Interviewer: Which surface of the target does this binder cover?

Designer: A mostly helical face of an anti-sigma factor antagonist from Actinomycetota. Glycine and alanine form its middle, with larger hydrophobic side chains and a few polar ones around them. The structures and binding changes here all come from computational prediction, not laboratory measurement.

Interviewer: The target sequence is: MADMLINTRDVSDGSTVIEIHGEVDISSAPRLWQILVDTATELTPTRVVVDLQYLTFIDSTGIGALVAGRNAAQAIGVGFTVRNPSPFITTQLRVTGLYDVLVSDG

The starting design, a 63-residue minibinder with two helices, is: SPISELEQAAKGFKEFHVAASKFIFEVKELYKKAGSEESRKEVIEYHIRTLFKFLRKYLNPNV

The predicted pose of the binder on its target:
């Protein structure tokens, strides 16, 4: 079983929620990125929501996958937001200027 | 166009991941050589700073 586990579910408001469980690092970041892109392009939901409440670790390559996923969603008019970052991840996002990019609506 | 922007996003992530992979290997070696907690902290800070430079360079998050 891989250290990163992804659960995907559709919500009645047209969003698709992607729950990330476990750890994201250099070995799993490409798979995360691919899941985000495929969700946006194949399902074309109103919005992709990435839920981090079960995430135990993410490094800069994983954050890069989130940013790249957001860029892909924006390219085709799909909303993208990240929810439930831990206090540690919140600090990383604020220091790098990514919090308002990823966590706010839009 | 949406297709061109998707291709640019894919290229950006792939280039970022290649650069990050090479750099993480270097950081792992520096961390192994660190002889004190202060040196390990400096390696971690270097790691974080450099990977966010790569992120800004290849992914352009402020679009």
């Amino acid at each position: 079983m891989a250290d990163m586990l992804i659960n995907t579910r559709d919500v009645s408001d047209g969003s698709t929620v992607i729950e990330i469980h476990g750890e994201v690092d250099i070995s799993s970041a490409p798979r995360l990125w691919q899941i985000l892109v495929d969700t946006a392009t194949e399902l074309t939901p109103t919005r992709v929501v990435v839920d981090l409440q079960y995430l135990t670790f993410i490094d800069s390559t994983g954050i890069g996958a989130l940013v790249a996923g957001r860029n892909a969603a924006q390219a085709i008019g799909v909303g993208f937001t990240v929810r439930n970052p831990s206090p540690f991840i919140t600090t990383q996002l604020r220091v790098t200027g990514l919090y308002d990019v990823l966590v706010s609506d839009g | 166009s949406p297709i061109s922007e998707l291709e640019q996003a894919a290229k950006g992530f792939k280039e970022f991941h290649v650069a990050a992979s090479k750099f993480i290997f270097e950081v792992k070696e520096l961390y192994k050589k660190a002889g004190s907690e202060e040196s390990r902290k400096e390696v971690i800070e270097y790691h974080i700073r450099t990977l966010f430079k790569f992120l800004r360079k290849y992914l352009n998050p402020n679009v």

With P61V, would you expect a stronger or weaker binder?

Designer: Neither; predicted binding is comparable. The binder's loop residue P61 rests against target L98, and valine keeps that contact while also reaching V67. The extra hydrophobic contact brings no evident benefit, so the start remains the incumbent, the best design so far, on which the next candidate is built.

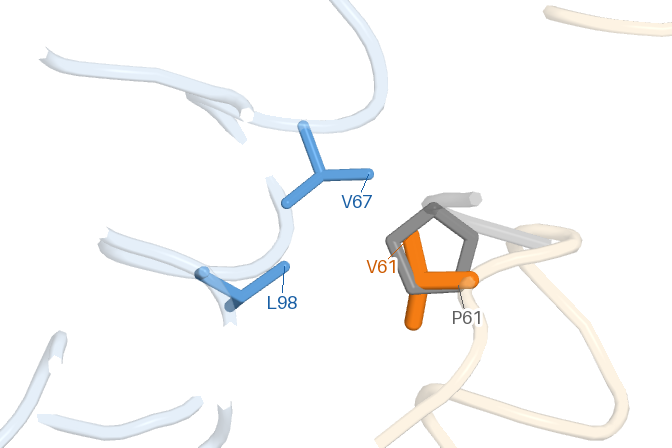
P61V beside target V67 and L98, with the old side chain gray, the new one orange and target residues blue. These views use one predicted model apiece and draw its polar contacts as dashes; the text counts only contacts that most of the models share.

Interviewer: How does H17K compare with the incumbent in predicted affinity?

Designer: It falls far short. H17, on the binder's first helix, lies against target I26 and P30 and hydrogen bonds to the I26 backbone. With lysine, the binder cannot be placed reliably. A flexible, charged chain is probably a poor substitute for a compact ring on this hydrophobic patch.

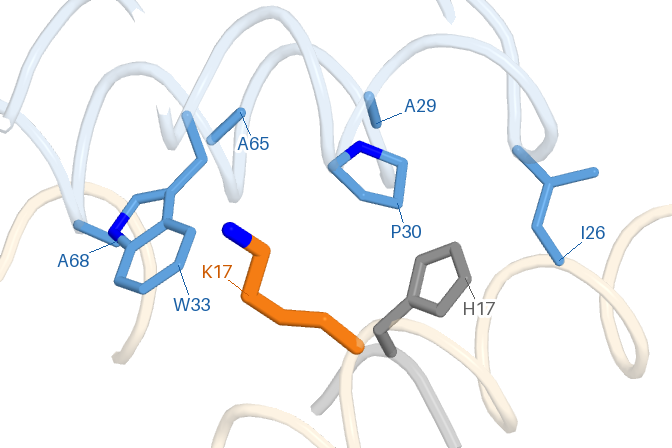
H17K laid onto the earlier pose, with target I26, A29, P30, W33, A65 and A68.

Interviewer: Does F16T improve or worsen binding?

Designer: It greatly worsens predicted binding. F16, also on the first helix, covers target T61 and G64, and the threonine candidate has no dependable pose. Glycine leaves room for a broad ring to lie close to the target's helix, a space that short, branched threonine presumably cannot fill.

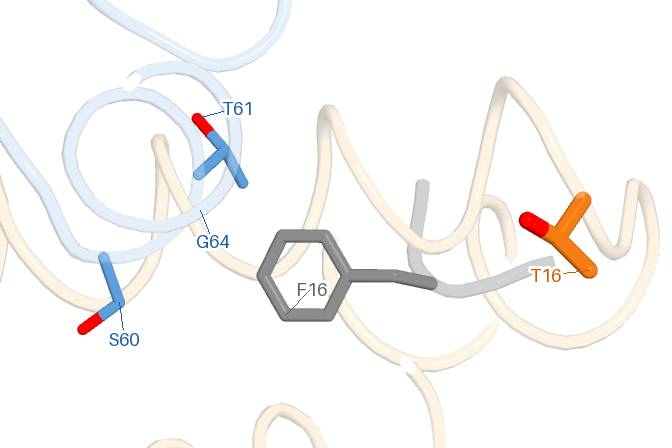
F16T overlaid on the earlier pose, near target S60, T61 and G64.

Interviewer: What does P2L do to binding?

Designer: It weakens it in the prediction. P2, at the start of the binder's first helix, only grazes target A75 and I76, yet leucine leaves the binder's placement uncertain. Such faint contacts don't explain the loss.

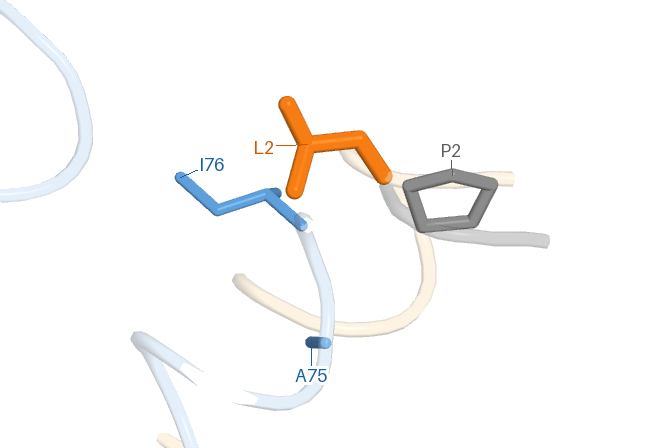
P2L laid onto the earlier pose, beside target A75 and I76.

Interviewer: Would you call F16H+N62L stronger or weaker?

Designer: Weaker, as modelled, with no trustworthy pose. Histidine puts a smaller, more polar ring where F16 covers target T61 and G64, while the binder's loop residue N62 originally just brushes target G97 and V101. Losing phenylalanine is the likelier cause, given F16T, but the pair doesn't isolate it.

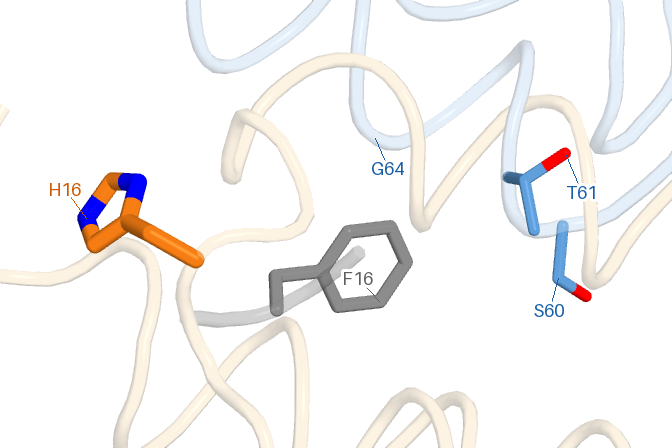
F16H overlaid on the earlier pose, with target S60, T61 and G64.

Interviewer: How does F52K measure up to the incumbent?

Designer: It outperforms it by a large predicted margin. On the binder's second helix, F52 contacts target I63 and T96. Lysine gives up I63, stays against T96 and hydrogen bonds to the target's V95 backbone. Elsewhere, binder I24 gains contact with target D59, binder F25 meets target I26, and binder H47 hydrogen bonds to target S60. My inference is that a slimmer, flexible chain lets both helices settle better than the bulky ring allows. F52K is carried forward.

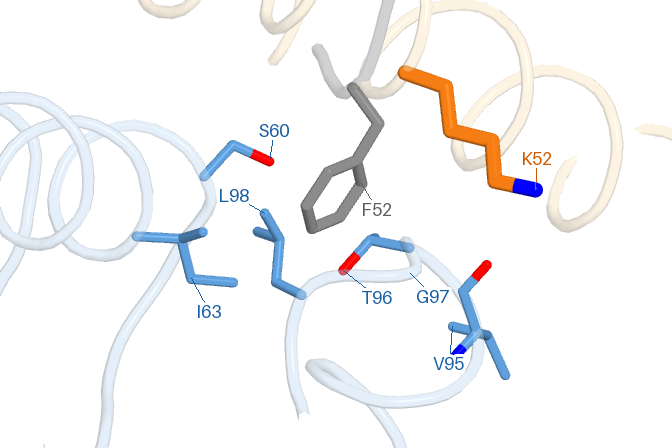
F52K among target S60, I63, V95, T96, G97 and L98.

Interviewer: Can you tell me whether L59G helps or hurts?

Designer: It hurts predicted binding badly. L59, on the binder's second helix, sits against target G64 and V67, and its backbone hydrogen bonds to target N71. The glycine candidate finds no convincing placement. Removing the side chain probably costs hydrophobic packing and may also loosen the end of the helix.

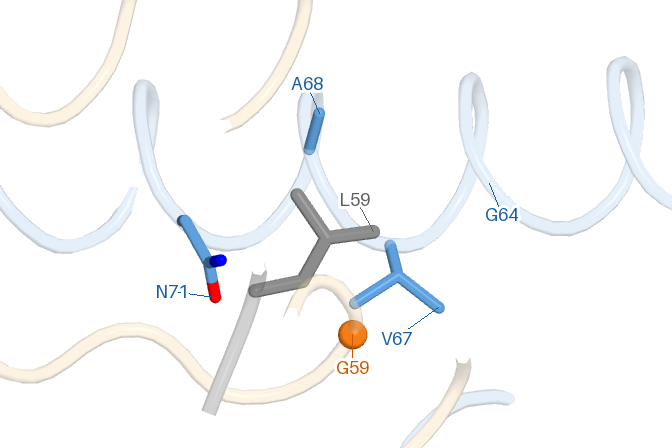
L59G laid onto the earlier pose, near target G64, V67, A68 and N71.

Interviewer: What effect does F25S have?

Designer: It sharply weakens computed binding. In the incumbent, F25 on the first helix touches target I26, whereas serine makes no lasting contact. That contact alone may not explain so large a drop; a big side chain could also help support the binder's own shape.

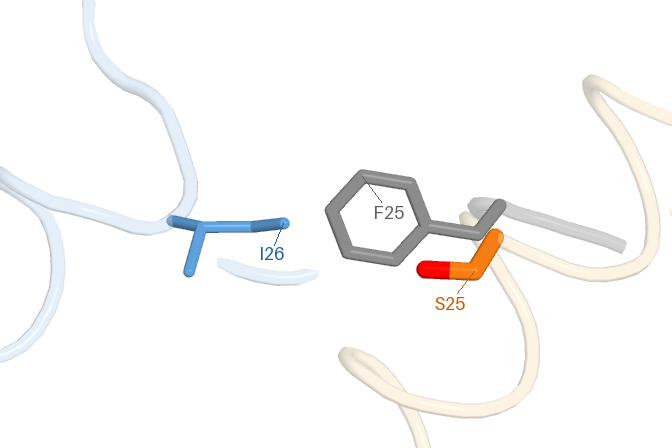
F25S beside target I26.

Interviewer: Would H17F+K52M make a stronger or weaker binder?

Designer: Neither; the prediction is comparable, and the incumbent stays. F17 keeps histidine's contacts with target I26, P30 and T61, and M52 stays against target T96. The hydrogen bonds to the target's I26 and V95 backbones disappear, as does binder F25's contact with I26. This suggests that a ring at 17 and a flexible chain at 52 matter more than those bonds, though the changes could offset each other.

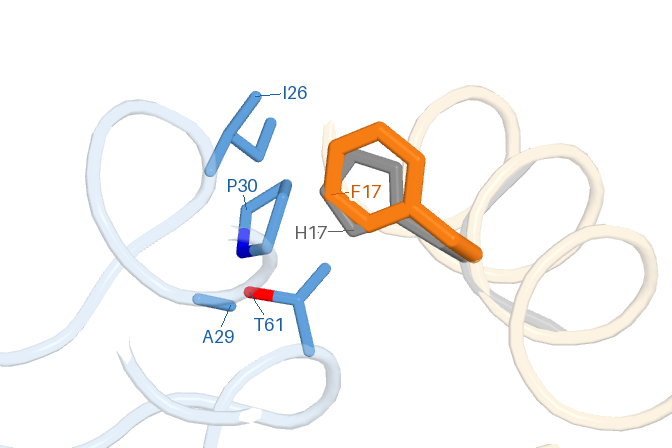
H17F with target I26, A29, P30 and T61.

Interviewer: How does F25Y compare with the incumbent?

Designer: It matches it closely in expected affinity and isn't kept. Tyrosine, like serine, loses steady contact with target I26, so that contact doesn't account for the difference between them. Aromatic bulk seems to be what counts here, perhaps within the binder itself.

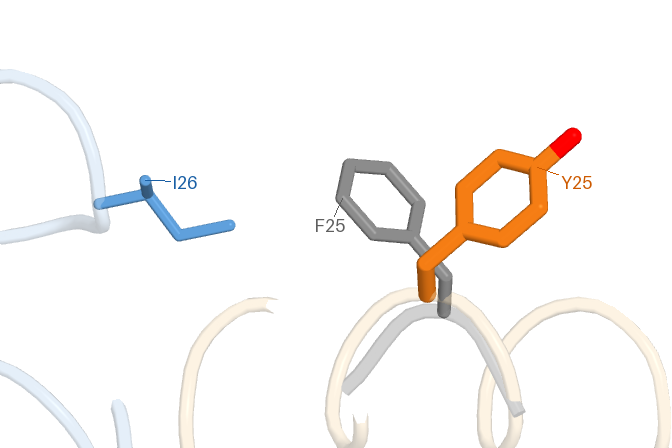
F25Y next to target I26.

Interviewer: Does I24E improve or worsen binding?

Designer: It improves predicted binding. I24, on the binder's first helix, lies against target I26, D59 and S60. Glutamate keeps the latter two contacts and hydrogen bonds to both the side chain and backbone of S60. Those bonds plausibly outweigh placing a negative charge near the acidic D59. Binder A9 also gains contact with target N71, while binder H17 and K52 lose their hydrogen bonds to the target's backbone. I24E joins F52K in the incumbent.

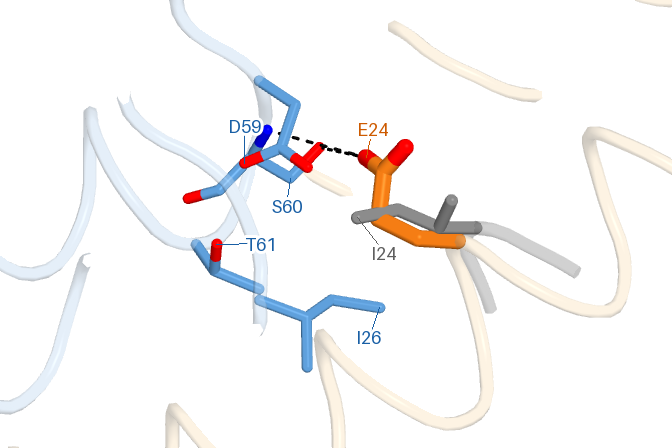
I24E with target I26, D59, S60 and T61.

Interviewer: What does P2K+E5K do to binding?

Designer: Nothing notable; modelled binding holds steady. At the binder's N-terminal end, K2 leans on target I76 and K5 keeps glutamate's contact with target A75, while binder L6 loses A75. This edge appears to tolerate added positive charge, but neither change is retained.

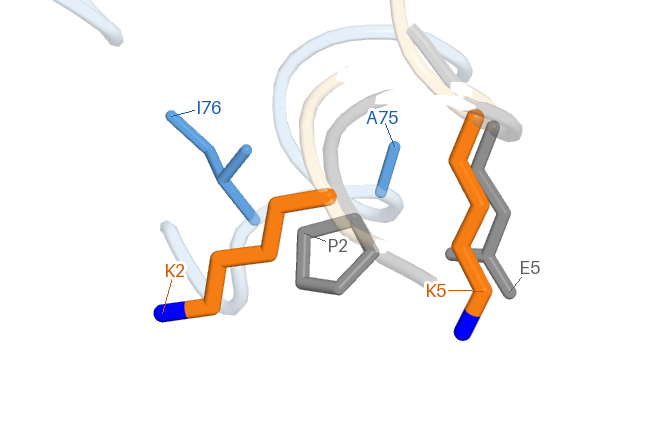
P2K+E5K beside target A75 and I76.

Interviewer: With S21T, is the binder stronger or weaker?

Designer: Neither, by prediction. Serine and threonine both touch target I26 from the binder's first helix. The added methyl group seems to fit without contributing much, so S21 stays.

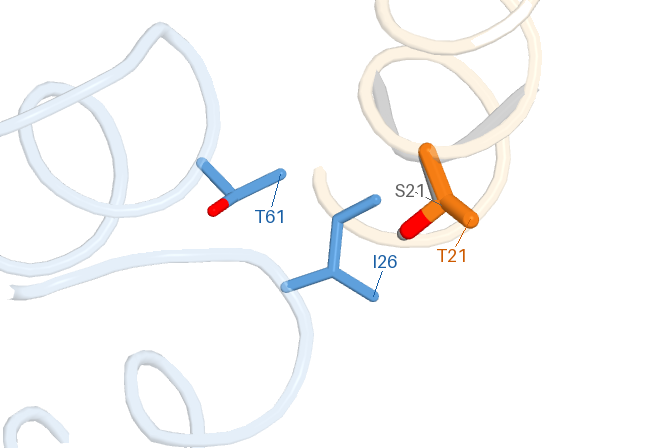
S21T near target I26 and T61.

Interviewer: Where does A10W+H17L stand against the incumbent?

Designer: Far below it in predicted affinity. Binder position 10 still meets target W33, and L17 still meets target I26, P30 and T61. However, binder L6 loses target T41 and A75, and binder A9 loses target N71. Bulky tryptophan might push that end of the helix away, or leucine might replace a flat ring poorly; the pair cannot tell us which.

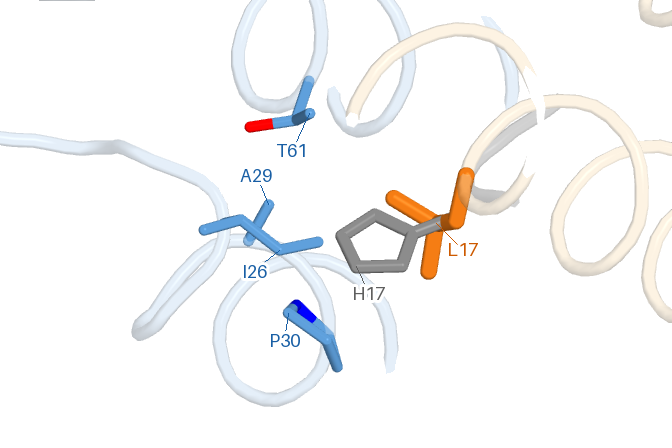
H17L with target I26, A29, P30 and T61.

Interviewer: Is binding better or worse with V63L?

Designer: Neither; it looks neutral in the prediction and is set aside. The binder's terminal V63 touches target V101. Leucine also reaches target L98, but binder P61 loses its contact there, so one hydrophobic contact seems simply to replace another.

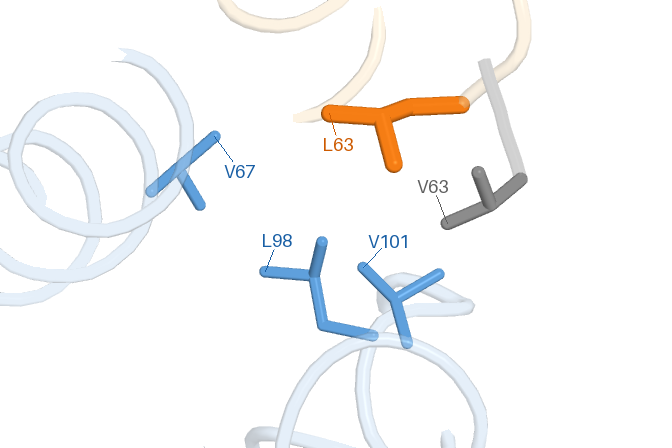
V63L with target V67, L98 and V101, the old binder laid onto the new pose.

Interviewer: What happens to binding with E24I+H47L?

Designer: It is predicted to weaken greatly. Binder E24 and H47 both hydrogen bond to target S60, one from each helix. Their hydrophobic replacements make no stable target contact, and the binder adopts a different pose. An earlier incumbent carries I24, which casts suspicion on H47L or on losing both polar partners together, but H47L is never seen alone.

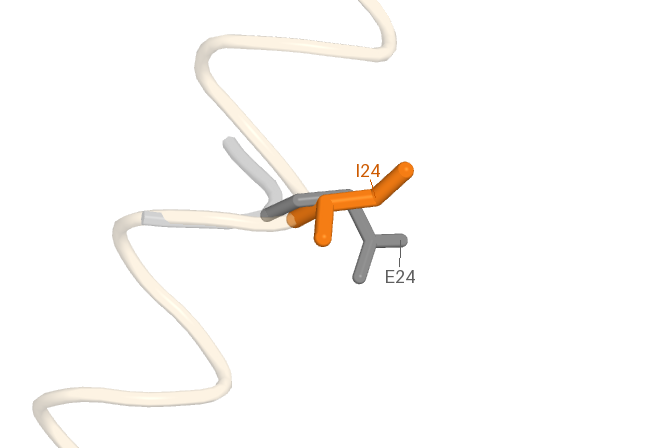
E24I with the old binder laid onto the new pose and no target residue close enough to draw.

Interviewer: Would you call A9N+F23L stronger or weaker?

Designer: Stronger, as computed. On the binder's first helix, A9 touches target N71 and A72; asparagine gives up A72 but adds a hydrogen bond to the N71 backbone. Binder position 23 only skims target S60 with either side chain. Binder H17 also regains its bond to the target's I26 backbone, and binder A20 comes against S60. The new amide bond is a plausible contributor, but neither change can take the credit alone. Both are carried forward.

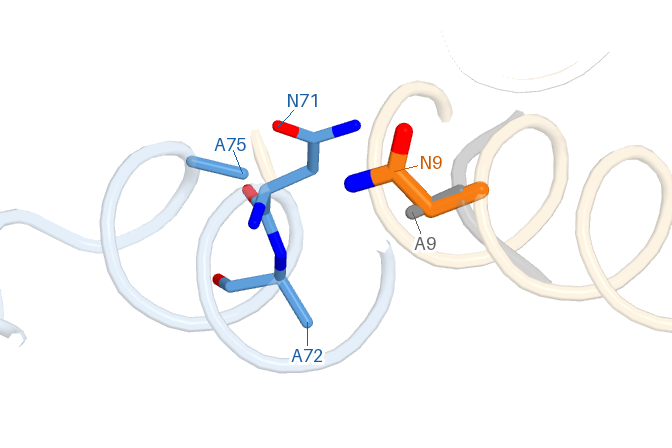
A9N beside target N71, A72 and A75.

Interviewer: Which design ranks highest overall?

Designer: The one carrying A9N+F23L+I24E+F52K. Its predicted binding is far better than the start's, and its interface is modelled with confidence.

Its sequence is: SPISELEQNAKGFKEFHVAASKLEFEVKELYKKAGSEESRKEVIEYHIRTLKKFLRKYLNPNV

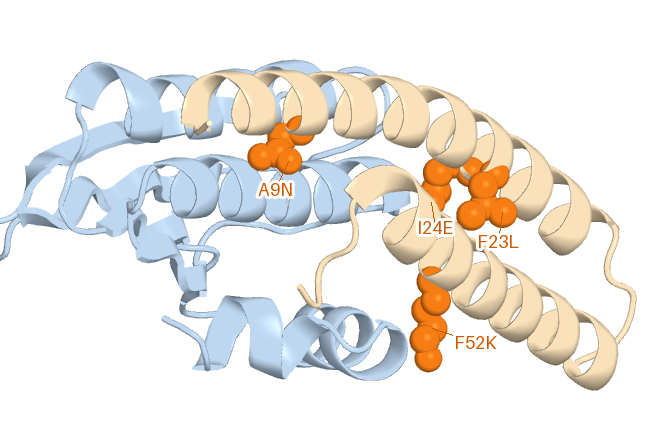
The whole final complex, with the target pale blue, the binder pale orange and side chains that differ from the start as orange spheres.

Interviewer: What does this target want from a binder?

Designer: The predictions favor large hydrophobic side chains over the small residues around target G64, supplied by binder F13, F16 and L59. Binder L6, A10, L51 and L55 extend that packing, although their roles, like F13's, rest on contacts rather than isolated changes. Near target I26, they favor a ring at binder position 17 and an aromatic residue at 25.

Around that core, they favor hydrogen-bonding partners for target S60, namely binder E24 and H47, and a slender, flexible chain at binder position 52 beside target T96. Binder N9, facing target N71, is favored in combination with L23.

They argue against shrinking binder F16 or L59, placing lysine at 17, serine at 25 or leucine at 2, combining W10 with L17, and making both 24 and 47 hydrophobic. Extra hydrophobic contact from the binder's tail brings no predicted gain.